The target is a restriction endonuclease from Savagea serpentis.

Target sequence: MDMGMDQVDQMSGREFEEWVAQLYRKLGYTVQLTPQSNDFGADLIVKREGKMSAIQTKRYKNKVGVKAVQEIVAAKPHYKAHEAFVVTNNYFTAPAQKLAKANGVILIDRDGIMKMHRTIKK

Starting binder sequence: SELTPDEQADEMEKALEELAEKSEEEDAEDYKDLLKELRAKRKEAKEKGEMNSPELLSYIKRMKEFLKDQ

Predicted structure:
């Protein structure tokens, strides 16, 4: 089953969350979707090899800015996560990239998602 | 002779304002968002009388690292 990024770009935010969850499951992670509560800033909690990561997903038509990074930074202690990620179908602004670096947040952009998807299809 | 945390935060606000002014629209909005966050954290700390809390000092340190790379 071959899904192009034009199909991903048409997903709702919830569909994108579920699609990303399946990518992580196929990579061997245990995946939990977080409750739809405001203020906590993570959509997924994933676990593999004793490490827990908090993940925010952003299905956007435009580049993802610093707000996404700020949100996952705040979410990390709430979920007591070892790592924090922002995953998008798009790209990040330059300030977002630099802020993520300063705060130890891992960013996965459009190219990174395609690489993950390609890895699973092998 | 070293700047207090409050003086450091003043310099950071000025730096963020300058970055927002100089940057293309996308990046400028991000710098404005960071400026809003810094101001909000400073206001909260002032209202609580906690201008040297470990949380605020850690935030200032991370913002310094961010601005250093600009």
């Amino acid at each position: 089953m071959d899904m192009g990024m034009d199909q991903v770009d048409q997903m709702s935010g919830r569909e994108f969350e579920e699609w990303v969850a399946q990518l992580y499951r196929k990579l061997g992670y245990t995946v939990q979707l977080t409750p739809q509560s405001n203020d906590f800033g993570a959509d997924l909690i994933v676990k593999r090899e004793g490490k827990m990561s908090a993940i925010q997903t952003k299905r956007y038509k435009n580049k993802v800015g610093v707000k996404a990074v700020q949100e996952i930074v705040a979410a990390k202690p709430h979920y007591k996560a070892h790592e924090a990620f922002v995953v998008t179908n798009n790209y990040f602004t330059a300030p977002a990239q630099k802020l993520a670096k300063a705060n130890g947040v891992i960013l996965i952009d459009r190219d990174g998602i395609m690489k993950m998807h390609r890895t699973i299809k092998k | 002779s070293e700047l207090t945390p409050d003086e450091q935060a003043d310099e950071m606000e000025k730096a963020l304002e300058e970055l927002a002014e100089k940057s293309e629209e996308e990046d400028a909005e991000d710098y404005k968002d960071l400026l809003k966050e810094l101001r909000a954290k400073r206001k909260e700390a002032k209202e609580k009388g906690e201008m040297n809390s470990p949380e605020l000092l850690s935030y200032i340190k991370r913002m310094k690292e961010f601005l250093k790379d600009q």

All structures and binding effects here are model predictions, so experiments might show something different.

## Design 1

Q: Does the binder replacement R62L reduce predicted binding to the target?

A: No, predicted binding holds. In the binder's third helix, R62 hydrogen-bonds to target N103, whereas leucine only rests against it. Binder L34 also loses contact with target L99, and binder E37 with target Q70, at no apparent net cost. The starting binder remains the parent sequence, on which each new design is built.

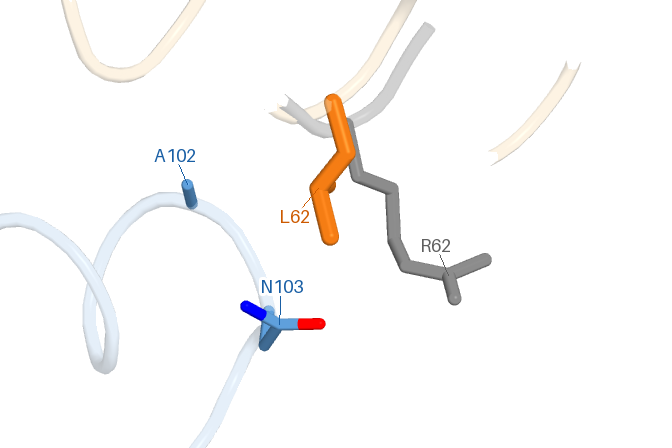
R62L is shown beside target A102 and N103, with the old side chain gray, the new one orange and target residues blue. Each close-up shows one of several predicted models, with close polar atoms joined by dashes; the text follows the consensus of the predictions, so the two can differ.

## Design 2

Q: Is E65A positive, negative or null for predicted affinity?

A: Null, most likely. Binder E65, in helix 3, only grazes target A102, and alanine makes no lasting contact. The glutamate seems to contribute little, and the parent sequence stays.

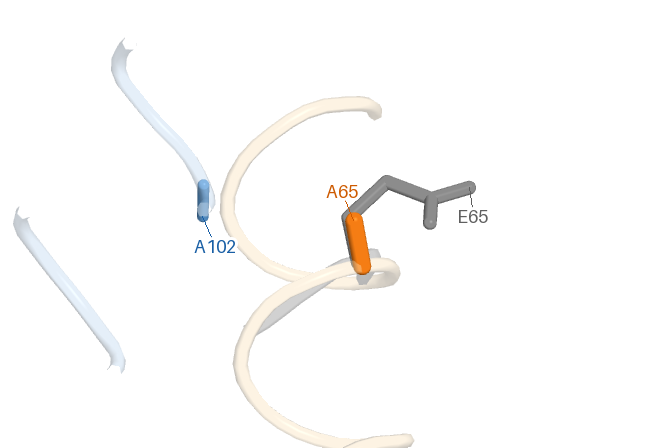
E65A is shown with target A102.

## Design 3

Q: Is predicted binding gained or reduced with F66W+D69E?

A: Reduced, so neither is kept. In the parent's helix 3, F66 lies against target P95, K98 and L99, and the backbone of D69 hydrogen-bonds to target K98. The variant cannot be placed reliably on the target. Tryptophan may be too bulky here, but its effect cannot be separated from that of D69E.

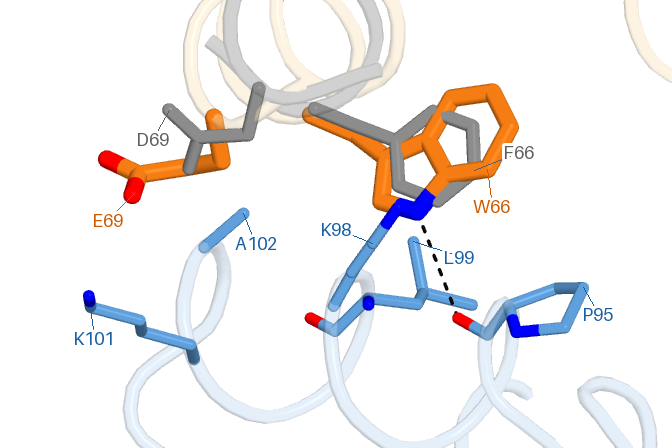
F66W+D69E is shown with target P95, K98, L99, K101 and A102.

## Design 4

Q: Does modelled binding get worse or better with Y31D?

A: Much worse, and the replacement is dropped. Binder Y31, in helix 2, sits against target P95, while the aspartate variant has no dependable bound arrangement. Aromatic rings pair well with proline, and a small, charged side chain probably cannot supply that nonpolar surface.

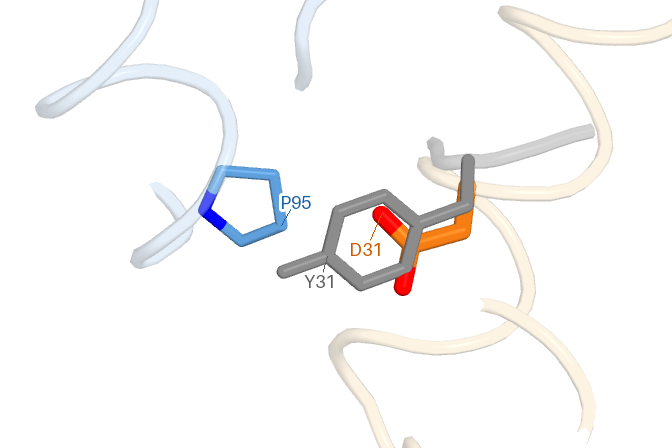
Y31D is shown with target P95.

## Design 5

Q: Which is predicted to bind more strongly, E26S or the parent sequence?

A: The parent, which stays. Binder E26, in helix 2, only brushes target K63, yet with serine the binder's placement becomes uncertain. Attraction between glutamate and lysine may matter even without close packing.

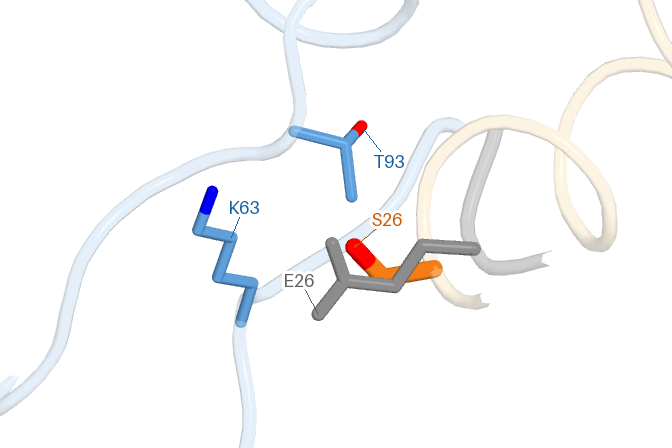
E26S is shown with target K63 and T93.

## Design 6

Q: Does E65V reduce predicted binding?

A: No, it increases it greatly. Where the glutamate hardly reaches target A102, valine packs against it, and nearby binder D69 gains packing against target K98. Since alanine brings no gain at this position, the benefit probably comes from valine's nonpolar contact more than from removing the charge. E65V joins the parent sequence.

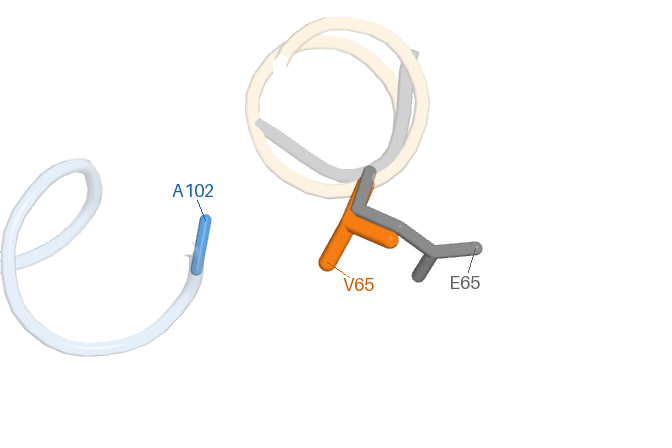
E65V is shown with target A102.

## Design 7

Q: Is D33V positive, negative or null for predicted affinity?

A: Strongly negative, so it is not kept. Binder D33, in helix 2, lies against target K67. Valine touches both K67 and target V66, and binder D27 gains contacts with target A94. However, binder L34 and E37 lose packing against target L99 and Q70 respectively, and binder R62 loses its hydrogen bond to target N103. Removing a negative charge beside the lysine may shift the whole interface unfavorably.

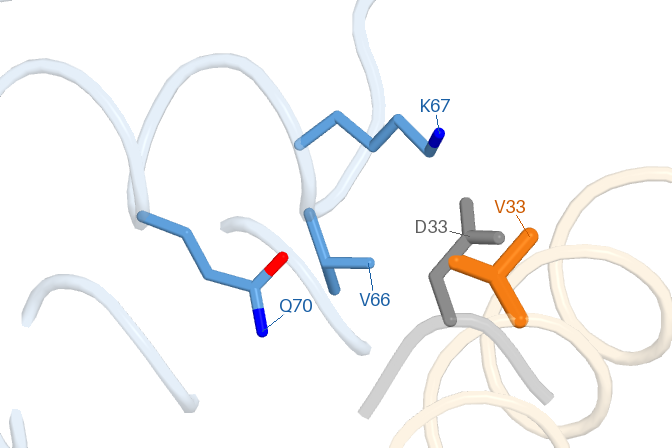
D33V is shown with target V66, K67 and Q70.

## Design 8

Q: Is computed binding gained or reduced with S58D?

A: Neither; it is about unchanged. At this helix 3 position, neither serine nor aspartate consistently reaches the target. Binder R62 loses its hydrogen bond to target N103, which again looks dispensable. The parent sequence keeps S58.

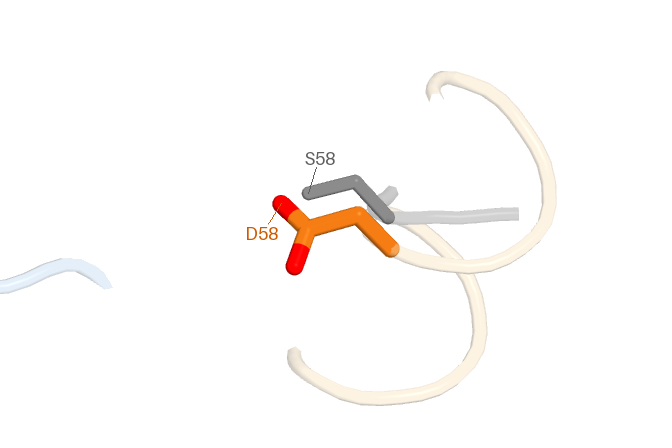
S58D is shown, with no target residue near enough to draw.

## Design 9

Q: Does predicted binding get worse or better with V65M?

A: Worse, so valine stays. Both side chains reach from helix 3 to target A102, and the contacts alone do not explain the difference. Compact valine may fit against the small alanine better than long, flexible methionine does.

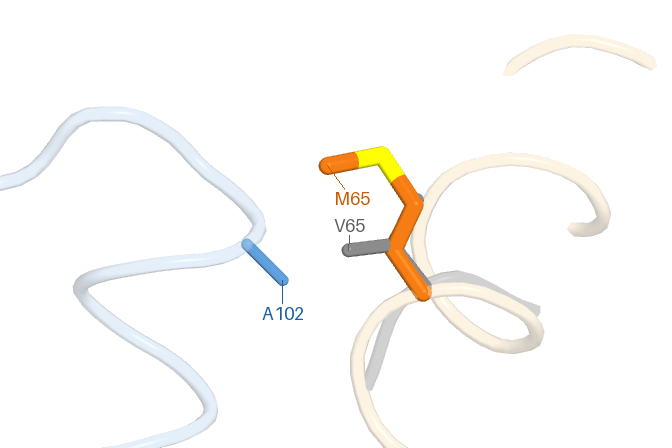
V65M is shown with target A102.

## Design 10

Q: Which is expected to bind more strongly, E37S+L38V or the parent sequence?

A: The variant appears stronger. In helix 2, serine keeps the hydrogen bond that E37 makes to target Q70, though not its packing. Binder position 38 has no stable target contact before or after. A shorter side chain may form the bond with less loss of mobility, or valine may adjust the binder's own packing, but neither replacement is tested alone. Both enter the parent sequence.

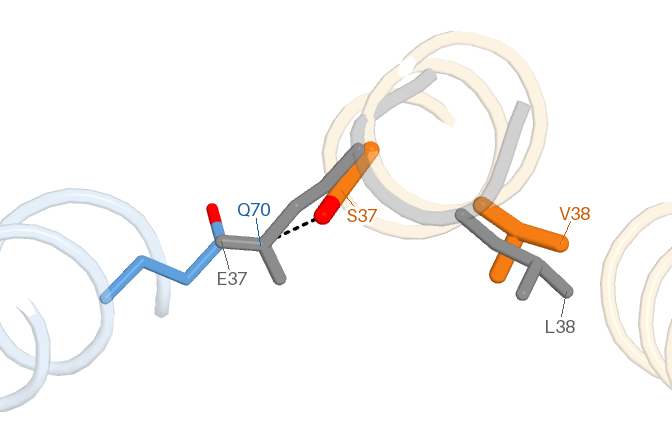
E37S+L38V is shown with target Q70.

## Design 11

Q: Does D27K+Q70N reduce predicted binding?

A: Yes, it does, and the pair is dropped. Binder position 27, in helix 2, still touches target P95. At the binder's tail, N70 hydrogen-bonds to target K98, which the glutamine only skims. Binder E26, however, loses packing against target K63. An added positive charge may suit this lysine-bearing surface poorly, though either replacement could be responsible.

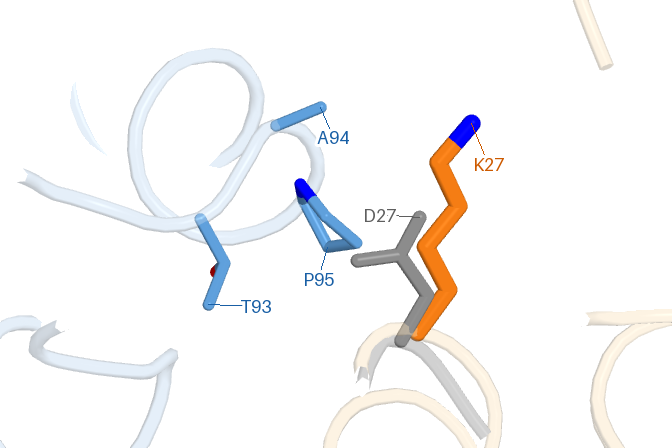
D27K is shown with target T93, A94 and P95.

## Design 12

Q: Is L67V positive, negative or null for computed affinity?

A: Strongly negative, so leucine stays. Binder position 67, in helix 3, makes no sustained target contact in either form. Yet binder E26 loses its salt bridge to target K63 and its packing against T93, and binder D33 parts from target K67, while binder D27 gains a hydrogen bond to the backbone of target A94. The leucine may help hold helix 2 in position from within the binder.

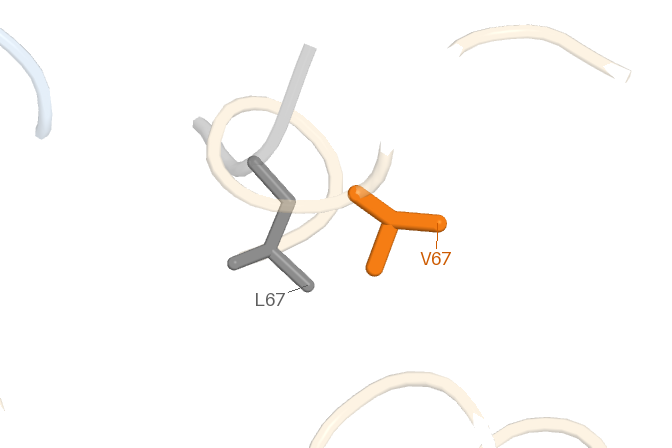
L67V is shown, with no target residue close enough to include.

## Design 13

Q: Is predicted binding gained or reduced with D69S?

A: Neither; it stays about the same. Serine, late in helix 3, gives up the aspartate's packing against target K98 but keeps the hydrogen bond. That bond comes from the binder's backbone, which probably explains the tolerance. The parent sequence keeps D69.

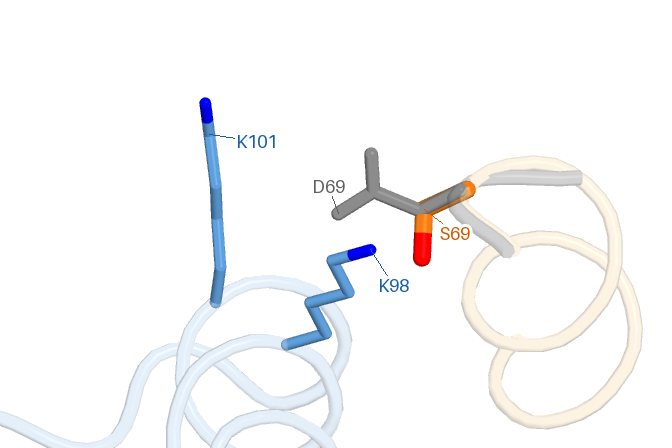
D69S is shown with target K98 and K101.

## Design 14

Q: Does modelled binding get worse or better with D27L?

A: Far worse, and it is discarded. Binder D27 rests against target P95, but the leucine variant finds no convincing position on the target. Together with the design containing D27K, this suggests that a small, acidic side chain suits this spot, even next to a nonpolar proline.

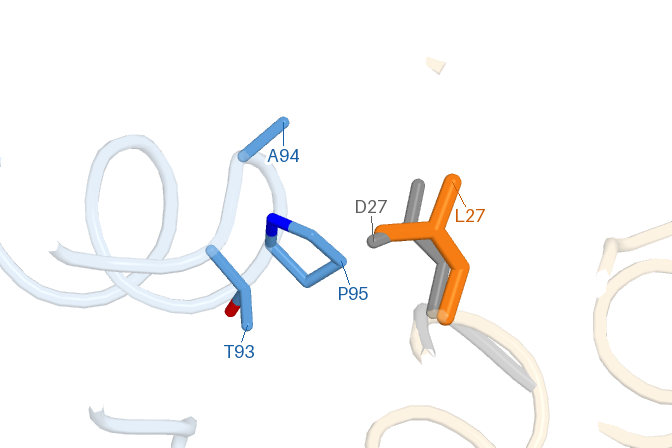
D27L is shown with target T93, A94 and P95.

## Design 15

Q: Which is predicted to bind more strongly, Y31R or the parent sequence?

A: The parent, by a wide margin, so it stays. Arginine replaces the ring that meets target P95, and the model no longer docks the binder reliably. With aspartate also faring badly, this position seems to disfavor charge of either sign.

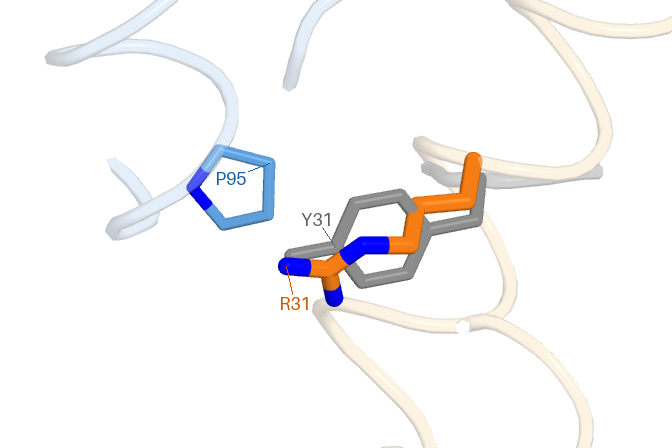
Y31R is overlaid on the parent's pose beside target P95.

## Design 16

Q: Does Y31F reduce predicted binding?

A: No, it increases it. Phenylalanine keeps the ring against target P95 and lacks only the tyrosine's hydroxyl. The contact is unchanged, so the reason is uncertain, but that polar group may be costly to bury. Y31F joins the parent sequence.

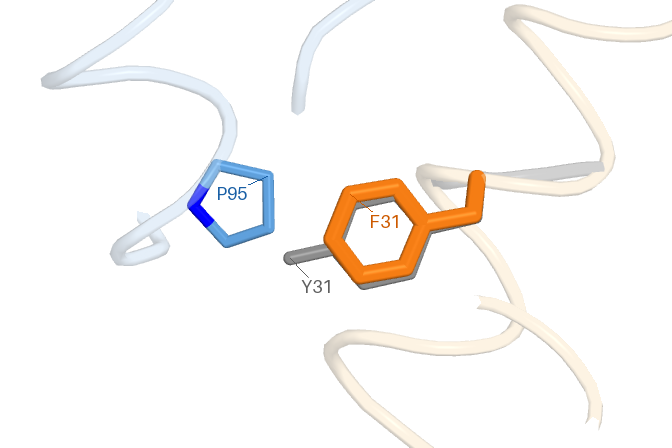
Y31F is shown with target P95.

## Design 17

Q: Is L34N+F66D positive, negative or null for predicted affinity?

A: Strongly negative, and neither is kept. Binder L34, in helix 2, contacts target V66, Q70 and L99, while binder F66, in helix 3, covers target P95, K98 and L99. With both made polar, no trustworthy complex emerges. The pair probably strips away much of the interface's hydrophobic center, though each one's share is unknown.

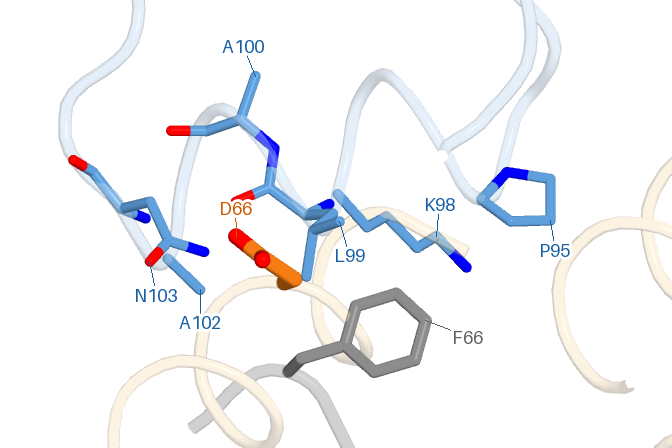
F66D is overlaid on the parent's pose near target P95, K98, L99 and A102.

## Design 18

Q: Is computed binding gained or reduced with D30E+Q70L?

A: Greatly reduced, so the parent stays. Binder D30, in helix 2, nestles against target G65, V66 and P95 and hydrogen-bonds to target T93 and the V66 backbone. Glutamate keeps all of this and adds packing against T93, while binder L70 settles against target K98. However, binder E26 loses its salt bridge to target K63 and its contact with T93, and binder D69 loses packing against K98. The longer glutamate may displace its neighbor E26, but the tail replacement could also contribute.

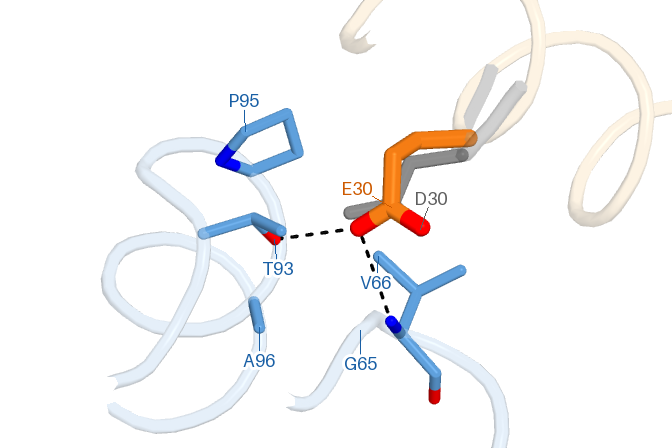
D30E is shown with target G65, V66, T93, P95 and A96.

## Design 19

Q: Which is expected to bind more strongly, F31M+Q70F or the parent sequence?

A: The parent, by far, and the pair is dropped. Binder M31 still touches target P95, and binder F70 lies against target K98, but binder L34 loses contact with target V66 and L99. Flexible methionine may seat helix 2 less well than a ring does, or the bulky tail may shift the binder. This design cannot distinguish the two.

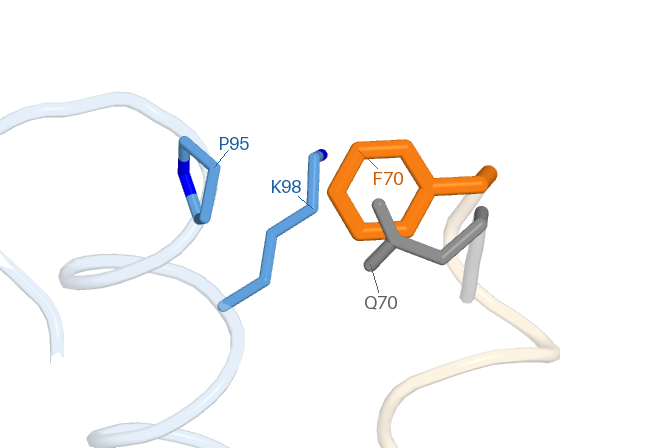
Binder Q70F is shown with target P95 and K98.

## What the target wants

The best design overall is design 16, which carries Y31F+E37S+L38V+E65V and is predicted to bind far better than the start, with a confidently modelled interface.

Final binder sequence: SELTPDEQADEMEKALEELAEKSEEEDAEDFKDLLKSVRAKRKEAKEKGEMNSPELLSYIKRMKVFLKDQ

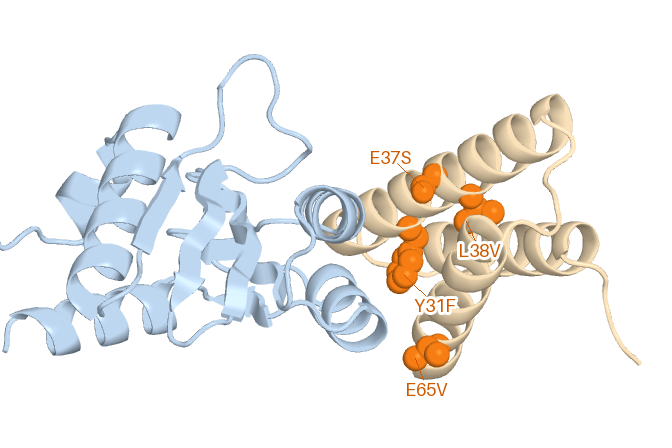
The final complex shows the target in pale blue and the binder in pale orange, with side chains that differ from the start as orange spheres.

The predictions favor a nonpolar center built from binder helices 2 and 3. It has an aromatic ring at position 31, preferably phenylalanine, against target P95, along with leucine at 34 against target V66 and L99, and phenylalanine at 66 across target P95, K98 and L99. A compact hydrophobic side chain at binder position 65 covers target A102, and valine there gives the largest predicted gain.

Around that center, they favor acidic residues on helix 2: E26 pairing with target K63, D27 beside target P95, D30 hydrogen-bonding to target T93 and the V66 backbone, and D33 beside target K67. Serine at binder position 37 is enough to hydrogen-bond to target Q70. Binder positions 58, 62 and 69 each tolerate the single replacement tried.

The predictions argue against charge at binder position 31, making 34 and 66 polar together, exchanging the acids at 27 or 33 for hydrophobic residues, and shortening L67, even though it has no lasting contact with the target.